Target, a DUF2795 domain-containing protein from the Terrabacteria group: MDRLNETAGSFKPGELRKFTEGVSWPIGKDDLAAIMKQNGAPDGLVAKVQEADIDQFQDQNELMSKTGI

Starting antibody Fv, heavy and light variable domains: VH: EVQLVESGGGLVQPGGSLRLSCAASGFTGDDGTVHWVRQAPGKGLEWVARIHLITLDARYADSVKGRFTISADTSKNTAYLQMNSLRAEDTAVYYCARSGAFGYRYSRLMEYWGQGTLVTVSS VL: DIQMTQSPSSLSASVGDRVTITCRASQDISTSYQNGLAWYQQKPGKAPKLLIYWADKLQSGVPSRFSGSGSGTDFTLTISSLQPEDFATYYCQQFYLVKRTFGQGTKVEIK

The predicted pose of the binder on its target:
Amino acid sequence: MDRLNETAGSFKPGELRKFTEGVSWPIGKDDLAAIMKQNGAPDGLVAKVQEADIDQFQDQNELMSKTGI
Amino acid sequence: EVQLVESGGGLVQPGGSLRLSCAASGFTGDDGTVHWVRQAPGKGLEWVARIHLITLDARYADSVKGRFTISADTSKNTAYLQMNSLRAEDTAVYYCARSGAFGYRYSRLMEYWGQGTLVTVSS
Amino acid sequence: DIQMTQSPSSLSASVGDRVTITCRASQDISTSYQNGLAWYQQKPGKAPKLLIYWADKLQSGVPSRFSGSGSGTDFTLTISSLQPEDFATYYCQQFYLVKRTFGQGTKVEIK
């Protein structure tokens, strides 16, 4: 793990797919955060999802753009 | 069979505190989101707060932030609204609302509403 | 924050009339799926009742004379043939953002 993962600055696509395994898009912000935590996402990444002002993510690309990862 | 019941409303002086409860029954699972929505006499609806029952993430309207705290006890199927530093403008009927659908697709909807509980803030 | 503005604030109509209520968001709230816009009906002394979710989906048990449409910033609730039980106040609500906001309401009165 590099420090960029810790700050939620960027993740590789395979890492993000692991954390979002089992997601049916679109998904509510809180439901996504719960699934990602269950799938072993770092607390910093989960916090970035929870900090978002939008209530729902349409797909993985929106997750990346809205959280800066 | 699905039911939401608010309680804890009443008359309170400005600066006082009050705790509202929203007891749920007939829901399957512990997922979803509980909202508080208020309506001042003769006025429209105002969203107050919500809590997600899995993550316990809580969010507030700016008008109540710092004074109100939403919480949940999932073992009792109950959400709470702790209201501190109450003001005359907090006078309203307070409703709780929740999704009834099991699963993530409908979890953000306010499908079920309680009957409301009246909070009056007056000298 | 997103402000929701309904028009008109009130209207008078007869049974059988077509009624249209509009709701404008202060910013674009459209999404590719499941738009965060809902409509509620409230009768005096009662809790609100969900009518329409995701801008255009009819809630179970709501009569088919109710419909919703719109995208971007402009949304519409239509009652195709007003019935006596439809005299109520109607609210739009955005749930695109975590901080939900309601429109100010539209009171539909009997003429």
């Amino acid at each position: 793990m590099d420090r960029l993962n810790e700050t939620a600055g960027s993740f590789k696509p395979g890492e993000l797919r692991k954390f979002t395994e089992g997601v049916s898009w679109p998904i509510g912000k809180d439901d996504l955060a719960a699934i990602m935590k269950q799938n072993g996402a770092p607390d910093g990444l989960v916090a970035k999802v929870q900090e978002a002002d939008i209530d729902q993510f349409q797909d993985q690309n929106e997750l990346m753009s809205k959280t800066g990862i | 069979e699905v039911q939401l019941v608010e309680s804890g409303g009443g008359l309170v002086q400005p600066g006082g505190s009050l705790r509202l409860s929203c007891a749920a029954s007939g829901f399957t699972g512990d997922d979803g989101t509980v909202h508080w929505v208020r309506q001042a006499p003769g006025k429209g609806l105002e969203w107050v707060a919500r809590i997600h029952l899995i993550t316990l993430d809580a969010r507030y309207a700016d008008s109540v932030k710092g004074r109100f705290t939403i919480s949940a006890d999932t073992s009792k199927n109950t959400a709470y609204l702790q209201m501190n530093s109450l003001r005359a403008e907090d006078t309203a009927v307070y409703y709780c609302a929740r999704s009834g659908a099991f699963g993530y697709r409908y979890s953000r909807l306010m499908e079920y509403w309680g009957q409301g509980t009246l909070v009056t803030v007056s000298s | 924050d997103i402000q929701m503005t309904q028009s008109p604030s009130s209207l008078s109509a007869s049974v059988g009339d077509r009624v249209t209520i509009t709701c404008r968001a202060s910013q674009d709230i459209s999404t590719s799926y499941q738009n965060g816009l809902a409509w509620y009906q409230q009768k005096p002394g009662k809790a609100p009742k969900l009518l329409i979710y995701w801008a255009d989906k009819l809630q179970s048990g709501v009569p088919s004379r109710f419909s919703g449409s719109g995208s971007g910033t402009d949304f519409t609730l239509t009652i195709s043939s007003l019935q006596p039980e439809d005299f109520a106040t109607y609210y739009c609500q955005q749930f695109y953002l975590v901080k939900r906001t309601f429109g100010q309401g539209t009171k539909v009165e009997i003429k």

The site combined helical target residues, including K29, D30, D31, A34 and I35, with loop residues such as P26, D53 to Q56, and Q58. The heavy chain mainly faced the helical part, while the light chain lay mostly along the loops. Residues are numbered sequentially along each chain, without an antibody numbering scheme. All structures and outcomes here are computed predictions, and none was tested experimentally.

## Round 1

The replacements heavy R50I and heavy R108Y were predicted to be strongly unfavorable for binding compared with the starting design, the first running best. R50, in CDR-H2, had formed a salt bridge with target D30, despite lying near the positive K29. R108, in CDR-H3, had paired with target D55 and hydrogen-bonded to Q56. The variant could not be placed reliably on the target. Losing positive charge opposite these aspartates was a plausible cause, although neither replacement was tried alone.

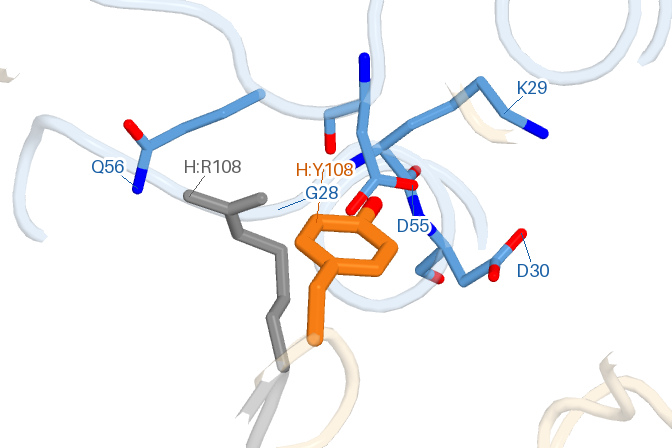
Heavy R108Y, laid onto the earlier pose near target D55 and Q56, with the old side chain gray, the new one orange and target residues blue. Here and below, any dashes link polar atoms that lie close in one sampled model; some don't hold up in repeat predictions, and the text doesn't count them.

## Round 2

For binding to the target, heavy Y104Q with light F95P was predicted to be very harmful, and the variant's position was uncertain. Y104, in CDR-H3, had rested against target D31 and I35, whereas F95, in CDR-L3, only grazed D55. Glutamine lacks a broad aromatic face, and proline restricts the backbone, so either could have disturbed the fit.

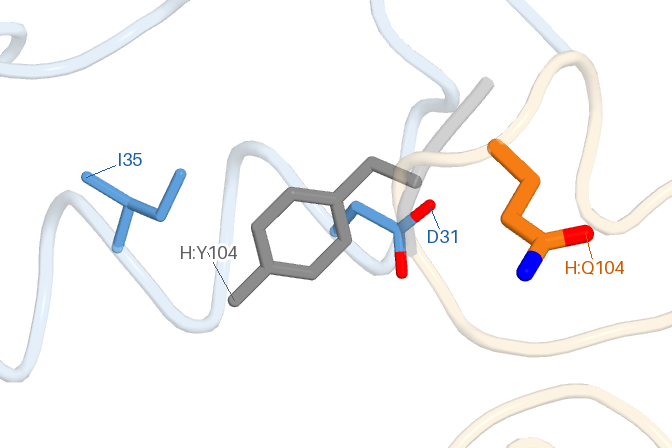
Heavy Y104Q, laid onto the earlier pose near target D31 and I35.

## Round 3

When light Y96L was made, predicted binding fell sharply. Y96, in CDR-L3, had lain against target I54 while its backbone hydrogen-bonded to that of D55. Leucine could in principle make the same backbone bond, yet no dependable pose emerged. Hydrophobic character alone was apparently insufficient beside I54.

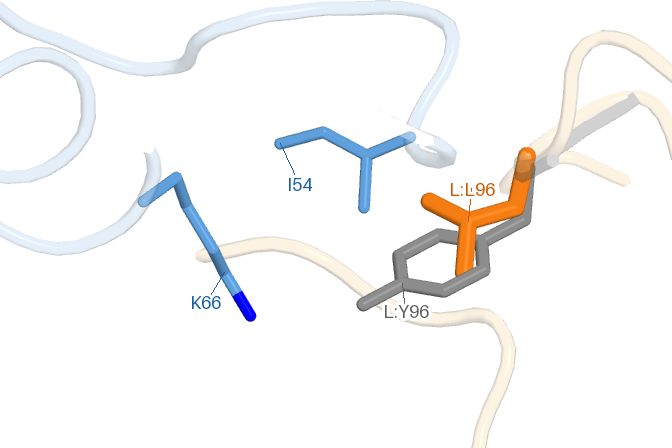
Light Y96L, laid onto the earlier pose near target I54 and K66.

## Round 4

In the light Y33N variant, predicted recognition of the target was much poorer than in the running best. Y33, in CDR-L1, had covered target P26 and made a backbone hydrogen bond to Q58. The new complex was too uncertain to interpret, but a small, polar asparagine probably offered too little nonpolar surface to the proline ring.

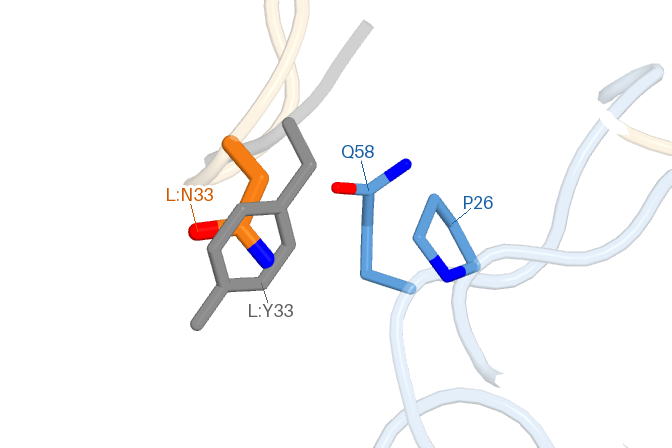
Light Y33N, laid onto the earlier pose near target P26 and Q58.

## Round 5

The model indicated that light Y96D greatly weakened the interface, leaving no trustworthy arrangement of the complex. Aspartate removed the ring that had met target I54 and brought a negative charge to a loop already carrying D53 and D55. Repulsion may have contributed, but the result with neutral leucine suggested that losing tyrosine was costly in itself.

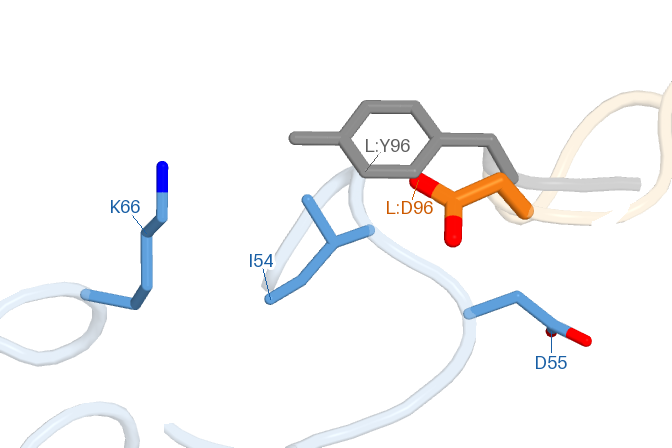
Light Y96D, laid onto the earlier pose near target I54, D55 and K66.

## Round 6

The replacement heavy D31F was predicted to be favorable for binding, and it was carried forward in the new running best. The aspartate, in CDR-H1, had made no persistent contact with the target. Phenylalanine reached the target's own D31, and heavy I54 gained a contact with target A34. The benefit plausibly came from adding packing surface and removing a negative charge near an acidic patch, without giving up an established contact.

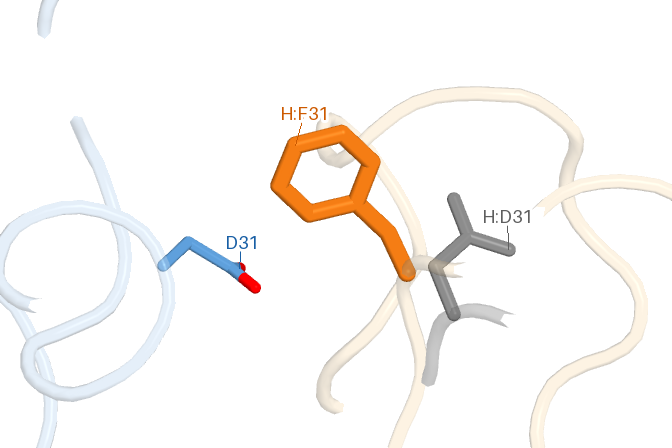
Heavy D31F beside target D31.

## Round 7

For binding to the target, heavy R108K with light L97K was predicted to be severely harmful, with no clear pose remaining. R108 had contacted target G28 as well as bonding to D55 and Q56, and L97, in CDR-L3, had nestled against D53 and I54. Lysine preserved the charge at heavy 108 but not arginine's flat, multiply hydrogen-bonding tip, and it added charge to a packing position at light 97. Either difference might have mattered.

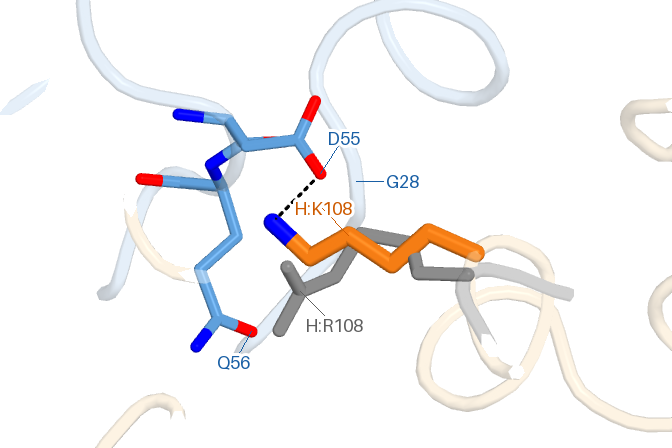
Heavy R108K near target G28, D55 and Q56.

## Round 8

When heavy Y104H and light V98P were introduced, predicted binding dropped steeply and the pose became unreliable. In the running best, Y104 hydrogen-bonded to the backbone of target S24 and lay against I27, D31 and I35, a span that the shorter histidine might not cover. V98, in CDR-L3, touched target K29 and D55 and shared a backbone hydrogen bond with D53. Proline has no amide hydrogen to donate and could also have reshaped this loop.

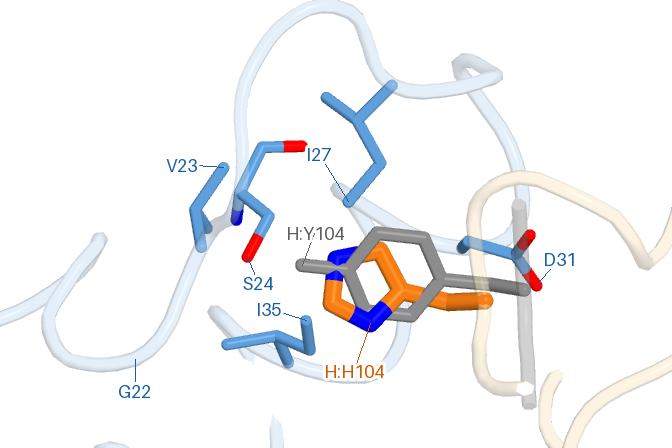
Heavy Y104H near target S24, I27, D31 and I35.

## Round 9

In the variant with heavy T55Y and light L97I, predicted recognition was far below that of the running best. T55, in CDR-H2, had sat against target A33 and A34, where tyrosine may have been too bulky. Isoleucine kept the size of L97 but branched closer to the backbone, possibly altering the fit against target D53 and I54. Without a reliable pose, neither explanation could be checked.

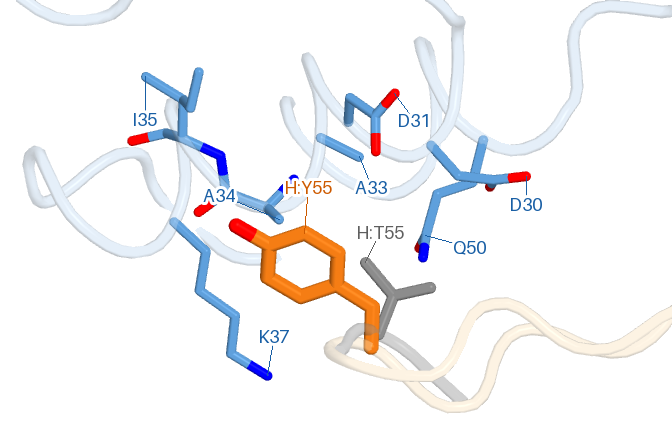
Heavy T55Y, laid onto the earlier pose near target A33 and A34.

## Round 10

According to the model, light Y33I with light L97S weakened the interface substantially, and the binder's placement was unresolved. Isoleucine put a branched aliphatic group where the ring had met target P26, while serine removed most of the surface presented to D53 and I54. Because they came together, the loss did not show whether light 33 needed a ring.

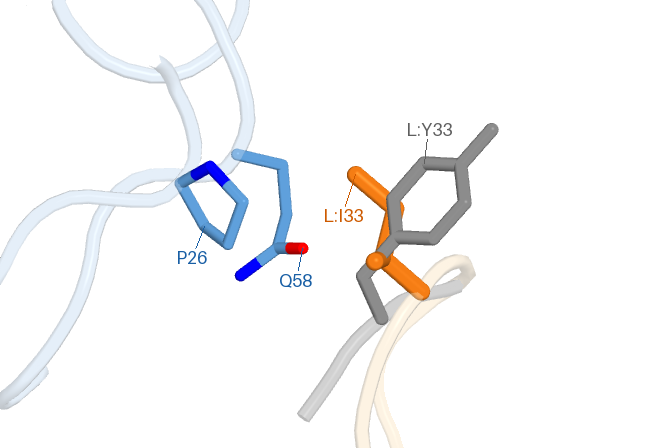
Light Y33I near target P26 and Q58.

## Round 11

Light Y96L, now made in the design carrying heavy F31, was predicted to be strongly unfavorable for binding. As in round 3, exchanging the tyrosine beside target I54 left no credible pose. The added heavy-chain packing evidently could not compensate for this change in CDR-L3.

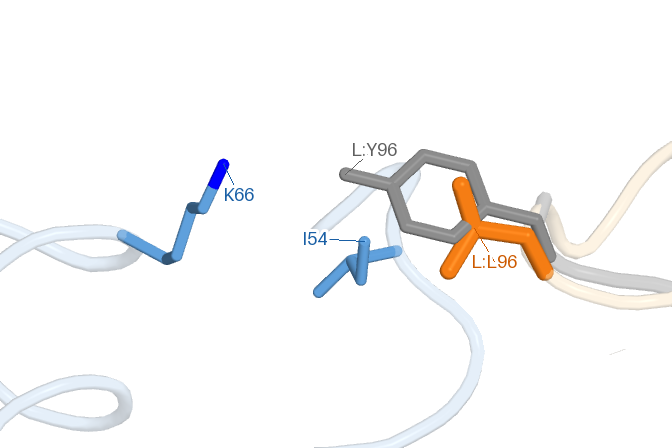
Light Y96L near target I54 and K66.

## Round 12

For binding to the target, heavy T55R with light Q34Y was predicted to be highly detrimental. Arginine put a long, charged chain where threonine had met target A33 and A34. Q34, in CDR-L1, had touched target P26 and hydrogen-bonded to Q56, a bond that tyrosine might not reproduce. Crowding was possible at either position, but the predicted structure was too doubtful to show it.

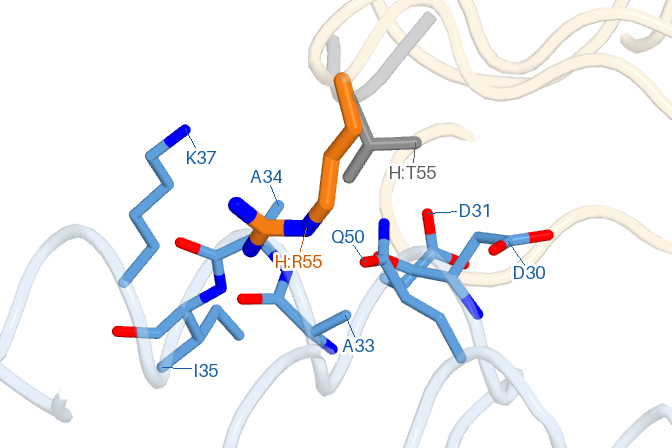
Heavy T55R, laid onto the earlier pose near target A33 and A34.

## Round 13

When light Y33L and light V98T were made, predicted binding went up, and both joined heavy F31 in the running best. L33 kept the packing against target P26 and the backbone bond to Q58, so a ring was not required there. Threonine, shaped like valine but bearing a hydroxyl, preserved the backbone bond to target D53 and formed hydrogen bonds to K29 and D55, which valine had merely touched. Elsewhere, light S32 gained a hydrogen bond to target Q58, while heavy D57 lost its salt bridge with K29.

Matching a polar group to charged neighbors offered a reasonable explanation, although the gain could not be assigned to either replacement alone.

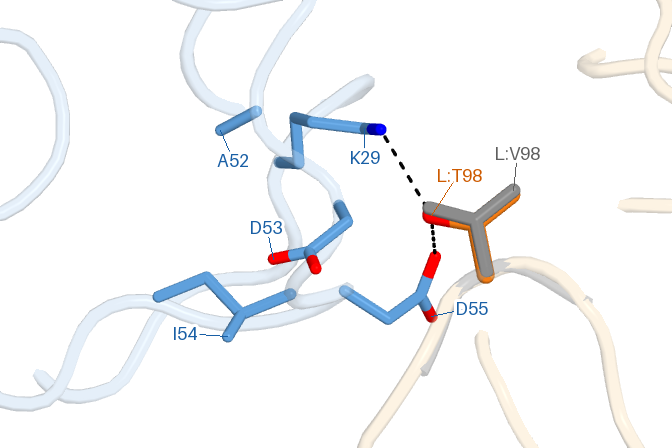
Light V98T near target K29, D53 and D55.

## Round 14

In the variant with light T31Y and light L97H, predicted recognition was much poorer than in the running best, and the orientation on the target was doubtful. T31, in CDR-L1, had rested against target Q58, and tyrosine would have needed considerably more room. Histidine put a flat, polar ring in place of the leucine against target D53 and I54. Every variant altered at light 97 had fared badly, but always with a second replacement present.

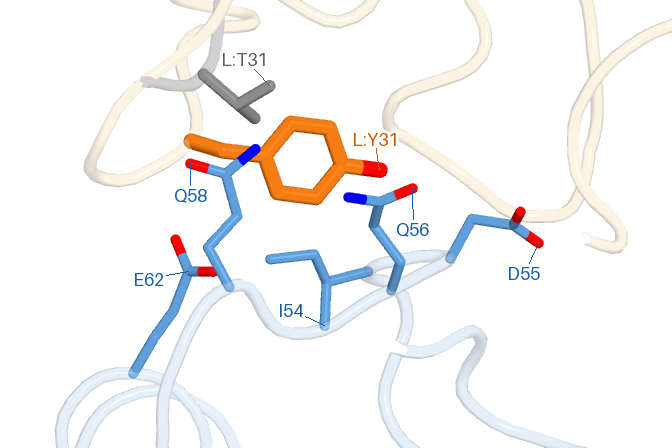
Light T31Y near target Q56 and Q58.

## Round 15

The model indicated that heavy D57E with light Q34E markedly weakened the interface, and it found no convincing pose. D57, in CDR-H2, already lay near the like-charged target D30, and glutamate lengthened the side chain without removing that charge. At light 34, glutamate lacked the hydrogen-bond donor that glutamine could offer target Q56. The pair may have suited this acidic surface poorly.

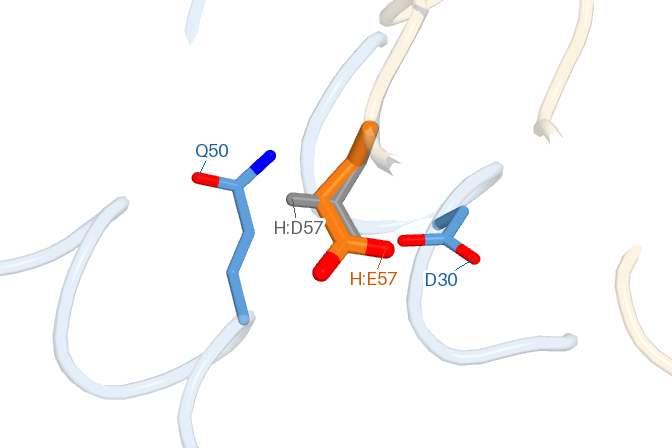
Heavy D57E, laid onto the earlier pose near target D30 and Q50.

## Round 16

The replacements heavy H52R and light Y96K were predicted to be very unfavorable for binding, with the complex left ill-defined. H52, in CDR-H2, had lain against target D30 and hydrogen-bonded to D31. Arginine's charge suited those partners, but its length may not have. Lysine removed the tyrosine beside target I54, which earlier rounds suggested could explain the loss by itself.

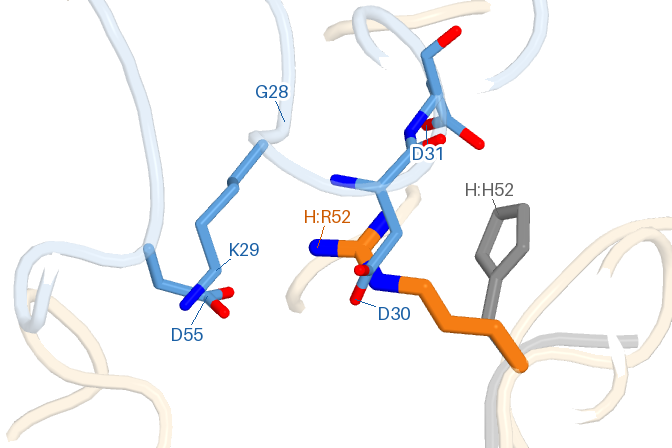
Heavy H52R, laid onto the earlier pose near target D30 and D31.

## Round 17

For binding to the target, heavy R59Y was predicted to be very harmful, and no pose could be trusted. R59, in CDR-H2, had hydrogen-bonded to the backbone of target Q50 while lying near the positive K29. Tyrosine removed that like-charge pairing, but arginine's reach and hydrogen bonding were apparently worth more than any relief of repulsion.

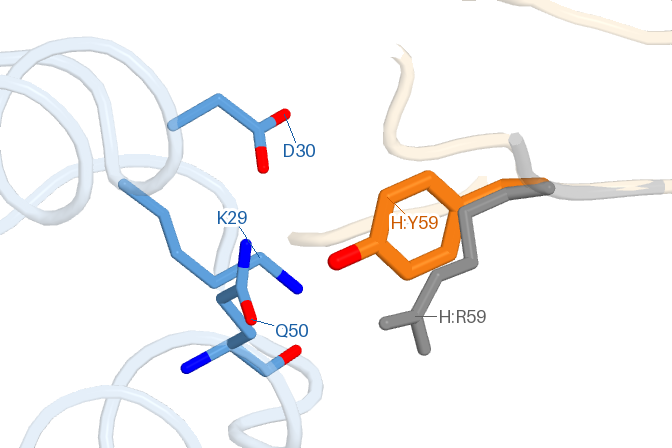
Heavy R59Y, laid onto the earlier pose near target K29, D30 and Q50.

## Round 18

When light Y96W was made, predicted binding fell a long way, and the binder could not be positioned with confidence. Tryptophan retained an aromatic surface for target I54 but was larger and lacked the hydroxyl. With leucine and aspartate also disfavored, the position seemed to need tyrosine's particular shape or chemistry, although the known contacts did not explain such selectivity.

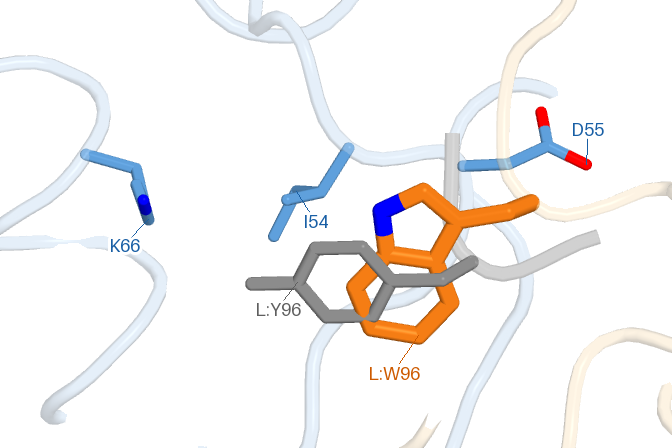
Light Y96W near target I54, D55 and K66.

## The design and its target

The best design overall came from round 13 and carried heavy D31F, light Y33L and light V98T. It was predicted to bind far better than the start, with moderate confidence in its modelled interface.

Final sequences: VH: EVQLVESGGGLVQPGGSLRLSCAASGFTGDFGTVHWVRQAPGKGLEWVARIHLITLDARYADSVKGRFTISADTSKNTAYLQMNSLRAEDTAVYYCARSGAFGYRYSRLMEYWGQGTLVTVSS VL: DIQMTQSPSSLSASVGDRVTITCRASQDISTSLQNGLAWYQQKPGKAPKLLIYWADKLQSGVPSRFSGSGSGTDFTLTISSLQPEDFATYYCQQFYLTKRTFGQGTKVEIK

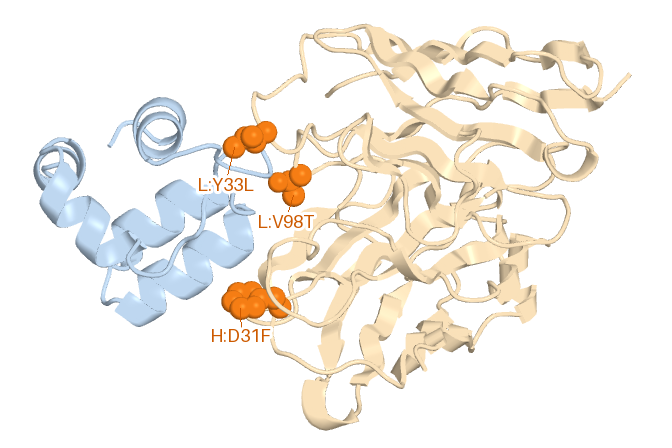
The final complex, with the target pale blue, the binder pale orange and side chains that differ from the start as orange spheres.

Around the target's acidic residues, the predictions favored positive charges and hydrogen-bonding groups: heavy R50 at D30, heavy H52 and S107 at D31, and heavy R108 and light R100 at D55. They also favored an arginine at heavy 59 to reach the backbone of target Q50. Heavy F31 added packing at target D31, while heavy Y104 covered I27 and I35 and bonded to the backbone of G22 and S24.

Along the target's loops, the preferred design placed tyrosine at light 96 and leucine at light 97 against I54, and a small hydroxyl-bearing residue at light 98 between K29 and D55. A nonpolar side chain at light 33 covered target P26, and light S32 and Q34 hydrogen-bonded to Q58 and Q56, respectively.

The clearest changes to avoid were light Y96L, Y96D, Y96W and Y33N, and heavy R59Y, each disfavored on its own. Paired replacements suggested, less firmly, avoiding proline in CDR-L3, bulky residues at heavy 55 or light 31, and extra negative charge. Overall, the predictions favored keeping the established side-chain fit and backbone bonds while adding contacts that suited the neighboring target residues.